The target is a Panacea domain-containing protein from Bacillales.

Target sequence: MIMVDNWKGGFYMLSVYTIAKYFLARSVPDSEQAITPLKLQKLVYYAQAWHYTLFNKQLFDEEIEAWVHGPVCPPLYNYYRNYGFEVIKKPRESKEIIKLIGSNKSTKALLEFVWDLYGRHTGKELEDLTHREDPWKKARKNTGDYEHSNNVITLESMKTYYKRSLKGVK

Starting nanobody, numbered sequentially along the chain: EVQLVESGGGLVQPGGSLRLSCAASGGTSSSVYTGWFRQAPGKEREFVAAIRTSGGSTAYADSVKGRFTISADNSKNTAYLQMNSLKPEDTAVYYCAKLSSAFSHDWGQGTLVTVSS

Predicted structure:
Amino acid sequence: MIMVDNWKGGFYMLSVYTIAKYFLARSVPDSEQAITPLKLQKLVYYAQAWHYTLFNKQLFDEEIEAWVHGPVCPPLYNYYRNYGFEVIKKPRESKEIIKLIGSNKSTKALLEFVWDLYGRHTGKELEDLTHREDPWKKARKNTGDYEHSNNVITLESMKTYYKRSLKGVK
Amino acid sequence: EVQLVESGGGLVQPGGSLRLSCAASGGTSSSVYTGWFRQAPGKEREFVAAIRTSGGSTAYADSVKGRFTISADNSKNTAYLQMNSLKPEDTAVYYCAKLSSAFSHDWGQGTLVTVSS
Repeated sequence: MIMVDNWKGGFYMLSVYTIAKYFLARSVPDSEQAITPLKLQKLVYYAQAWHYTLFNKQLFDEEIEAWVHGPVCPPLYNYYRNYGFEVIKKPRESKEIIKLIGSNKSTKALLEFVWDLYGRHTGKELEDLTHREDPWKKARKNTGDYEHSNNVITLESMKTYYKRSLKGVK
Repeated sequence: EVQLVESGGGLVQPGGSLRLSCAASGGTSSSVYTGWFRQAPGKEREFVAAIRTSGGSTAYADSVKGRFTISADNSKNTAYLQMNSLKPEDTAVYYCAKLSSAFSHDWGQGTLVTVSS
């Protein structure tokens, strides 16, 4: 996989593949911290959602769609589809990915935050969580529970929902 | 249940400095992060800074980066926000928060910071 750096406004845009490989580098196969393709999708979703919510900037350009089993980044789905339901191996470039992410303190802190909060949950648990949250639910409006959808979960929908947990009220 | 008390707010001139404290007490917290947020009159609450309990990783909003420093003293269950080079647009009520999971966080009552000539 080729890591693409895009210079925009004094900020290098990371690809979703780099973000995904960071989580895989942190994973511990044969444990609750193992990552399947389903879990990987949810982790990158939460990384984008929280990054946009906290910093008003997207972490990566790839869009996220409201599929039956929760938020999915389609290019990332295609990249890892051959794993099926199996645990994904740690990347060969794990050390390089961790070093790259560590060179940007804000990005490192955000990805650590996501890993700390979500990394010990299964893909199914995270799927169930996203099914209860407005961004996925609203993108699924007027779509049957088992009907496929390519509807985009917008960054503004993510921000609107997740910033409410930051208001500290009831 | 963790109780959070902010202190250190006040009136300060532009260019001045303040140090905010967030003291935590009551119960054992499995808090992963301590953060500062602020809310100016008529505006939504916004992220300012956060520090990870283990390892001390920090993050800052762009508007305060280079001017504010978050730190923690785990032996005192206290987090600090050092605010330097203060500007009128930093005027807000500053809230401390501790986050223990995606679903669980505690907030302080807030401390007012006014930056004015």

Every structure and outcome here is a computed prediction, not a laboratory measurement.

Problem: The binder's Phe103, in CDR3, rests on the target's Leu129. Is the Phe103 to Val mutant predicted to bind more strongly or more weakly than the parent sequence?

Solution: Neither; it is predicted to be about on par, and the parent sequence stays. Valine finds no lasting contact, so the ring's contact with Leu129 seems to be worth little.

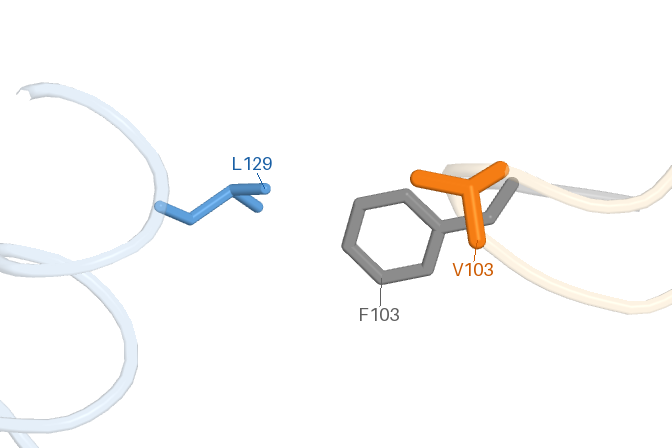
Phe103 to Val near target Leu129, with the old side chain gray, the new one orange and target residues blue. The close-ups each come from a single predicted structure, whose polar contacts are dashed; the text follows the consensus of the predictions, so the two can differ.

Problem: The binder's Tyr33, in CDR1, lies against target Phe113 and Asp116, hydrogen bonding to Asp116 and the Phe113 backbone. Does Tyr33 to Leu improve or worsen predicted binding?

Solution: Neither; it looks neutral, and tyrosine stays. Leucine keeps only the packing on Phe113. New contacts may compensate: binder Ala50 and Arg52 reach target Phe113 and Glu112, and binder Arg45 hydrogen bonds to the target's Leu166 backbone.

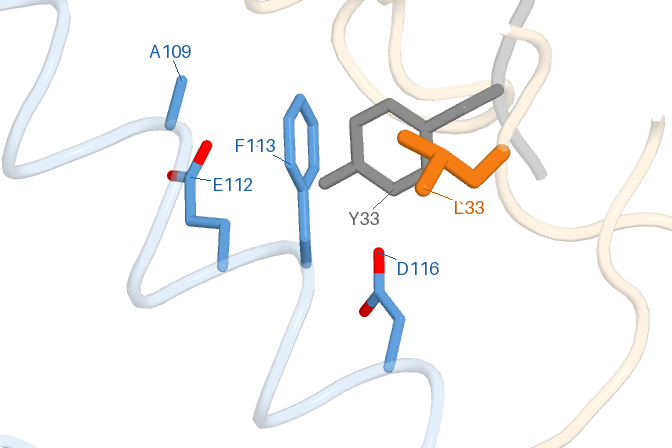
Tyr33 to Leu, with target Ala109, Glu112, Phe113 and Asp116.

Problem: Binder Tyr33 grips target Phe113 and Asp116, while binder Ser57, in CDR2, hydrogen bonds to target Glu112. After Tyr33 to Phe and Ser57 to Arg, does the modelled binder bind more or less avidly?

Solution: Far less avidly, the prediction suggests, so both swaps are dropped. The mutant cannot be placed reliably on the target, and this pairing cannot separate the lost hydroxyl at 33 from the added bulk and charge at 57.

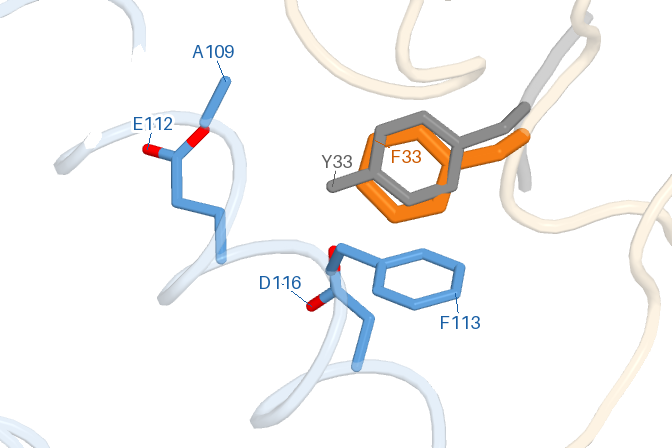
Tyr33 to Phe, with target Ala109, Glu112, Phe113 and Asp116.

Problem: The binder's His105, in CDR3, hydrogen bonds to the backbone of target Ser165. Can you tell whether His105 to Ser improves predicted affinity?

Solution: Yes, predicted affinity improves, and this mutant becomes the parent sequence. Serine makes no stable contact with the target, so the contacts do not explain the gain. A smaller residue may let the loop settle more easily.

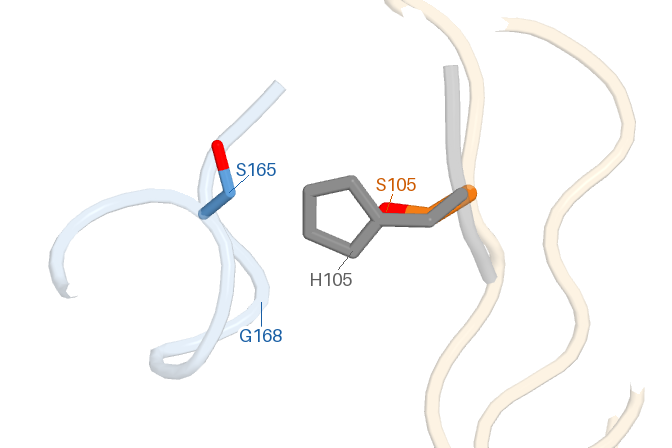
His105 to Ser, with target Ser165 and Gly168.

Problem: Binder Tyr33 still packs against and hydrogen bonds to target Phe113 and Asp116. If we swap Tyr33 to Val, is the binder expected to hold on any differently?

Solution: Yes, it is predicted to lose much of its hold, and tyrosine stays. Valine touches only Phe113. Binder Ala102 leaves target Leu117, though binder Phe103 picks up target His121. Leucine gave up the same hydrogen bonds harmlessly, so valine's shorter, branched shape is the likelier problem.

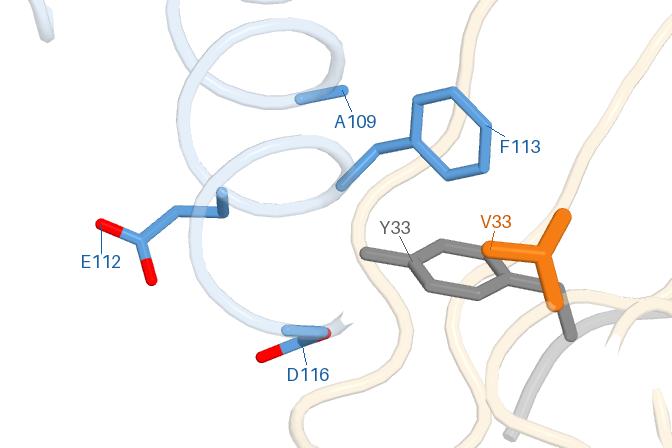
Tyr33 to Val, with target Ala109, Glu112, Phe113 and Asp116.

Problem: Binder Tyr33 sets its ring and hydroxyl against the target helix bearing Phe113 and Asp116. Does Tyr33 to Trp hurt predicted binding?

Solution: No, it is predicted to help greatly, and the mutant becomes the parent sequence. Tryptophan spreads across target Ala109, Glu112, Phe113 and Asp116, keeping a hydrogen bond to Asp116. Binder Ser57 gains target Lys108 and Ala109, and binder Ala59 gains target Phe55. The broad ring probably covers the helix well enough to outweigh what is lost: binder Val32 leaves Asp116, and binder Leu99 and Ala102 leave target Leu117.

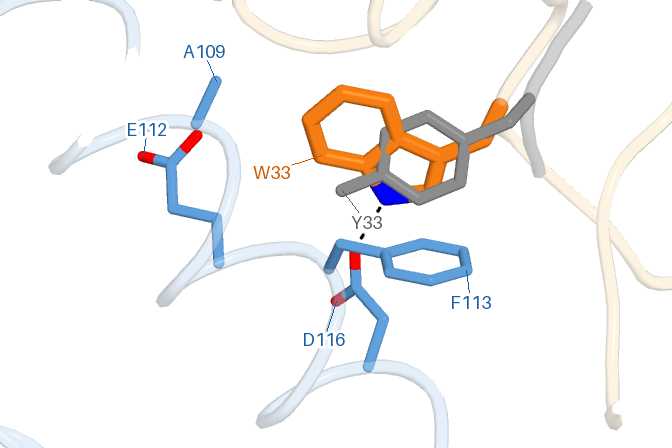
Tyr33 to Trp, with target Ala109, Glu112, Phe113 and Asp116.

Problem: Binder Ser57 now hydrogen bonds to target Lys108 and Glu112 and touches Ala109; its neighbor Thr58 only grazes target Lys105, Ser106 and Ala109. With Ser57 to Asn and Thr58 to Leu, is predicted binding stronger or weaker?

Solution: Neither; it is predicted to match the parent sequence, which stays. Asparagine rests on Ala109 and Glu112 without the hydrogen bonds, and leucine remains peripheral. Binder Phe37 gains target Leu54 as binder Ala59 loses target Phe55, perhaps an even trade.

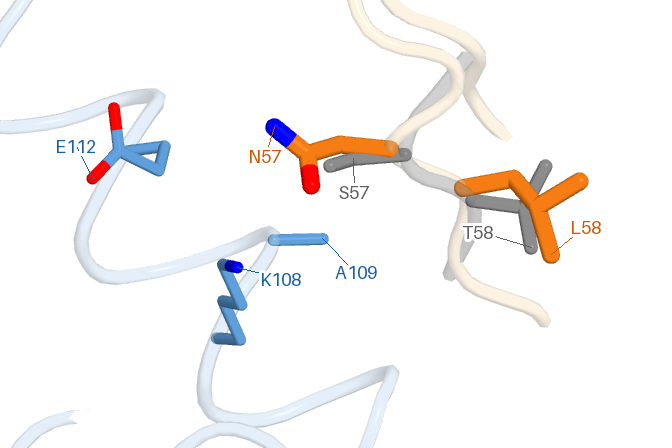
Ser57 to Asn and Thr58 to Leu, with target Lys108, Ala109 and Glu112.

Problem: In the current parent sequence, binder Phe103 lies against target Tyr161 and Arg164. Does Phe103 to Met improve or worsen modelled binding?

Solution: Neither; the prediction is neutral, and phenylalanine stays. Methionine keeps Arg164 but loses Tyr161. Gains elsewhere may offset this, with binder Phe37 on target Leu54, binder Ala102 on target Tyr162, and binder Trp107 bonding to the target's Ser165 backbone.

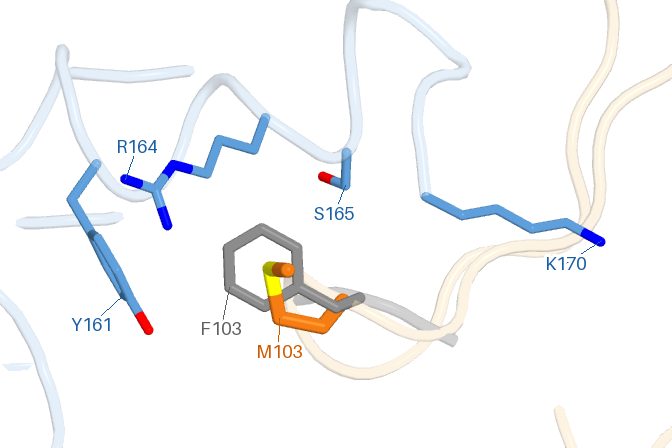
Phe103 to Met, with target Tyr161, Arg164, Ser165 and Lys170.

Problem: The binder's Arg52, in CDR2, forms a salt bridge with target Asp116. After Arg52 to Asn, is the binder expected to bind more or less avidly?

Solution: Apparently neither; predicted binding is unchanged, and arginine stays. Asparagine only brushes target Glu112 and Asp116. The salt bridge seems dispensable, perhaps because water competes well for charged groups at a protein surface.

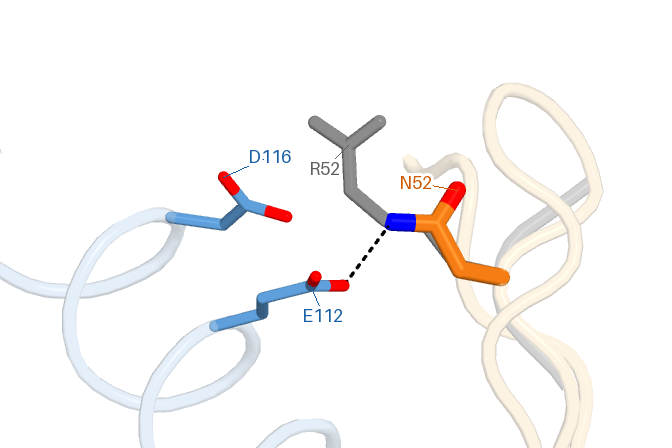
Arg52 to Asn, with target Glu112 and Asp116.

Problem: Binder Ser57 sits on target Ala109, hydrogen bonding to Lys108 and Glu112. Would you say that Ser57 to Arg, on its own, improves predicted affinity?

Solution: No, predicted affinity drops sharply, and serine stays. Arginine packs against the same residues and forms a salt bridge with Glu112, but brings its positive charge close to Lys108. Binder Ala59 also loses target Phe55 and Ser106. Repulsion and crowding probably outweigh the bridge, and may have contributed to the earlier double mutant's result.

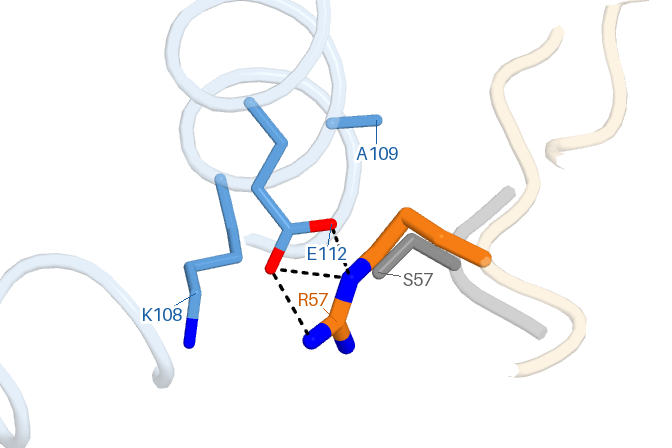
Ser57 to Arg, with target Lys108, Ala109 and Glu112.

Problem: In the binder's CDR3, Ser101 skims target Leu117 and Ser104 has no lasting contact. If we swap Ser101 to Arg and Ser104 to Asn, does the modelled binder hold on any differently?

Solution: Yes, it is predicted to hold on better, and this becomes the parent sequence. Arginine lies along target Leu117 and Tyr118, while asparagine stays clear of the target. Binder Phe103 and Trp107 gain hydrogen bonds to the backbone of target Ser165 and Leu166, and binder Phe37 reaches target Leu54. Binder Ala102 and Trp107 give up target Trp50 and Gly168. The loop may be better seated, but neither swap can claim the credit alone.

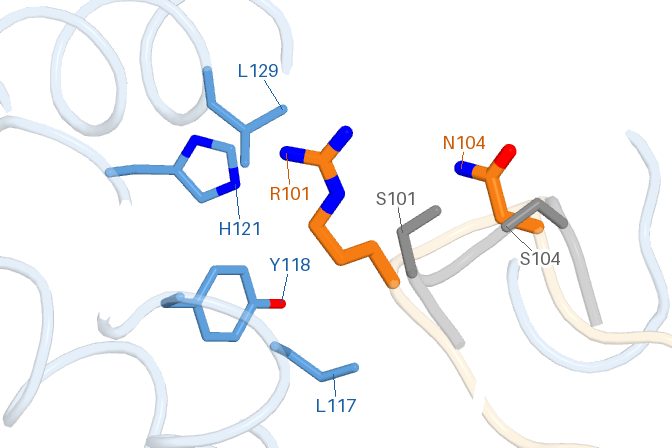
Ser101 to Arg and Ser104 to Asn, with target Leu117, Tyr118, His121 and Leu129.

Problem: Binder Phe103 now nestles among target Tyr161, Ser165, Gly168, Val169 and Lys170, with a backbone hydrogen bond to Ser165. Does Phe103 to Val hurt predicted binding in this setting?

Solution: Yes, it hurts predicted binding, and phenylalanine stays. Valine hardly reaches Ser165, and binder Phe37 loses target Leu54. This swap was neutral earlier; it probably costs more now that the ring has a snug site at the end of the target chain.

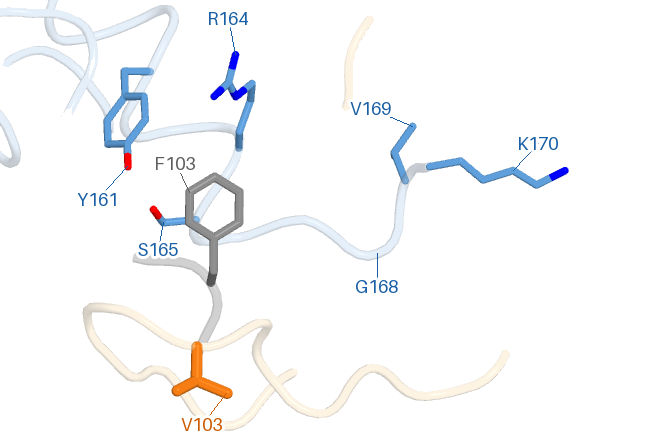
Phe103 to Val, with target Tyr161, Arg164, Ser165, Gly168, Val169 and Lys170.

Problem: The binder's Ser100, in CDR3, lightly touches target Trp50, Phe113 and Leu117. Is the Ser100 to Thr mutant a stronger or weaker predicted binder than the parent sequence?

Solution: Weaker, by prediction, so serine stays. Threonine only grazes Trp50 and Leu117. Binder Phe103 loses its backbone bond to target Ser165 and binder Phe37 leaves target Leu54, suggesting that the added methyl group nudges the loop out of place.

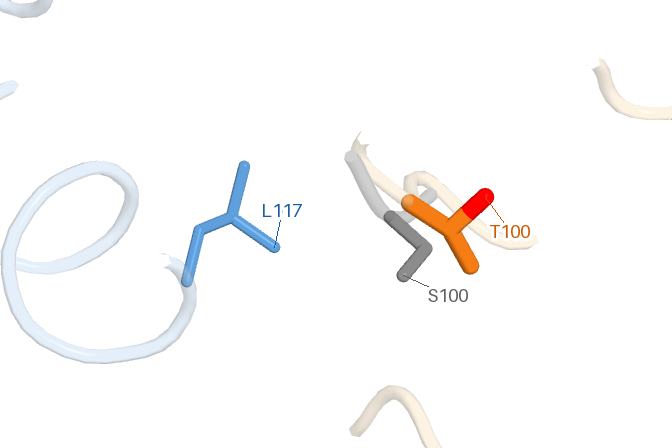
Ser100 to Thr, with target Leu117.

Problem: Binder Arg52 pairs with target Asp116, and binder Ser105 just brushes target Leu166. Do Arg52 to Ser and Ser105 to Tyr together improve or worsen predicted binding?

Solution: They worsen predicted binding greatly, and both are dropped. The new serine scarcely meets Asp116, and tyrosine leans on target Ser165. Binder Arg101 comes near the like-charged target Arg120, while binder Ser57 loses its bond to target Glu112 and binder Ala59 leaves target Phe55 and Ser106. Earlier results at these positions make bulk at 105 the likelier cause, but neither swap is tested alone.

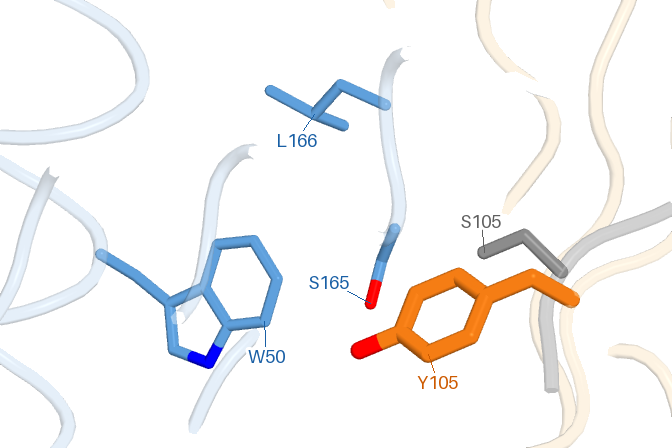
Ser105 to Tyr, with target Trp50, Ser165 and Leu166.

Problem: Binder Ser57 still touches target Ala109 and hydrogen bonds to Lys108 and Glu112. After Ser57 to Gln, is the binder predicted to bind more or less avidly?

Solution: Apparently neither; modelled binding looks unchanged, and serine stays. Glutamine keeps only the Ala109 contact. The hydrogen bonds thus seem optional, and since a fairly long neutral residue is tolerated, arginine's charge looks more to blame than its length.

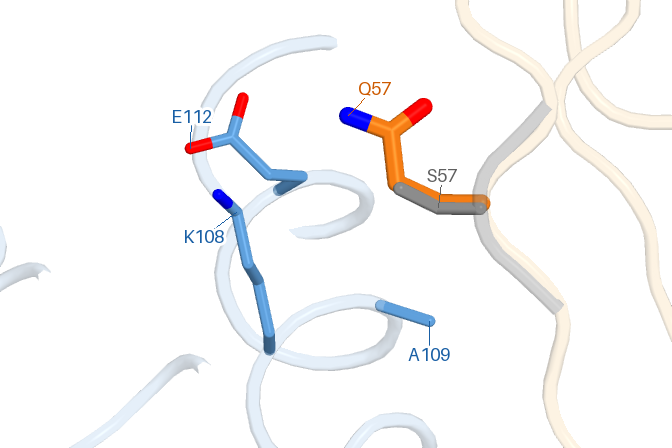
Ser57 to Gln, with target Lys108, Ala109 and Glu112.

Problem: Binder Arg101 lies along target Leu117 and Tyr118. Can you tell whether Arg101 to Lys improves predicted affinity?

Solution: No, predicted affinity is steady, and arginine stays. Lysine keeps that packing, reaches target His121, and hydrogen bonds to His121 and the Leu117 backbone. The extra bonds bring no evident gain, so the long carbon chain both residues share may be what counts.

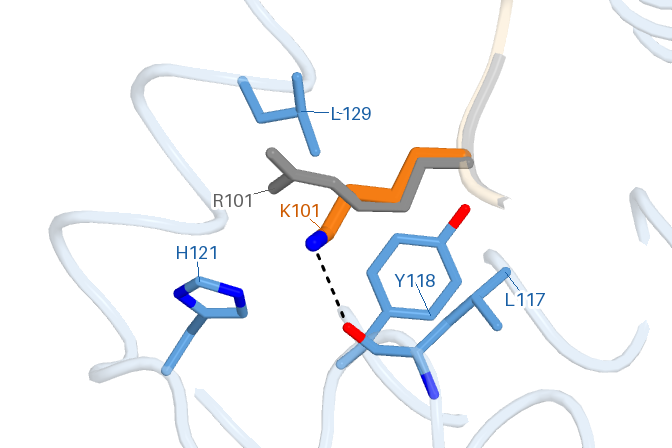
Arg101 to Lys, with target Leu117, Tyr118, His121 and Leu129.

The best design carries Tyr33 to Trp, Ser101 to Arg, Ser104 to Asn and His105 to Ser. It is predicted to bind far better than the starting nanobody, with a confidently modelled interface.

Final sequence: EVQLVESGGGLVQPGGSLRLSCAASGGTSSSVWTGWFRQAPGKEREFVAAIRTSGGSTAYADSVKGRFTISADNSKNTAYLQMNSLKPEDTAVYYCAKLSRAFNSDWGQGTLVTVSS

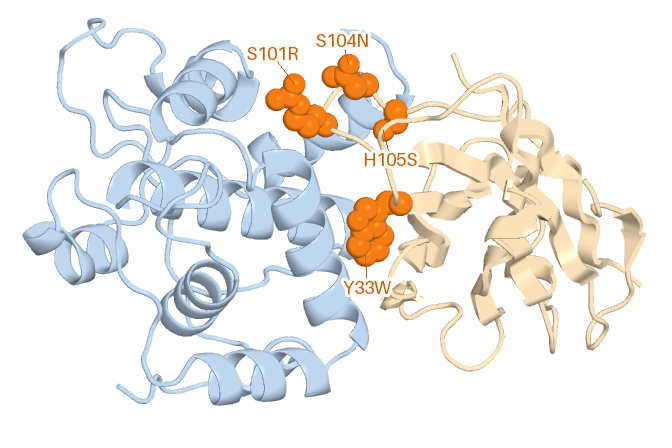
The final complex, with the target pale blue, the binder pale orange and the changed side chains as orange spheres.

The predictions favor a broad aromatic residue, best tryptophan, at binder position 33, covering the target helix from Ala109 to Asp116. In CDR3 they favor phenylalanine at 103 against target Tyr161 and the chain's end, serine at 100 and 105, and arginine or lysine at 101 along target Leu117 and Tyr118, alongside asparagine at 104. Binder position 57 accepts neutral polar residues, and the salt bridge from 52 appears optional.

The binder's framework, never varied here, supplies the rest: Phe37, Phe47 and Trp107 cover target Leu54, Phe55 and Leu166, while Glu44 and Asp62 pair with target Lys163 and Lys57. The predictions argue against binder valine at 33, arginine at 57 beside the target's Lys108, threonine at 100, valine at 103 once the ring is seated, and probably a bulky residue at 105.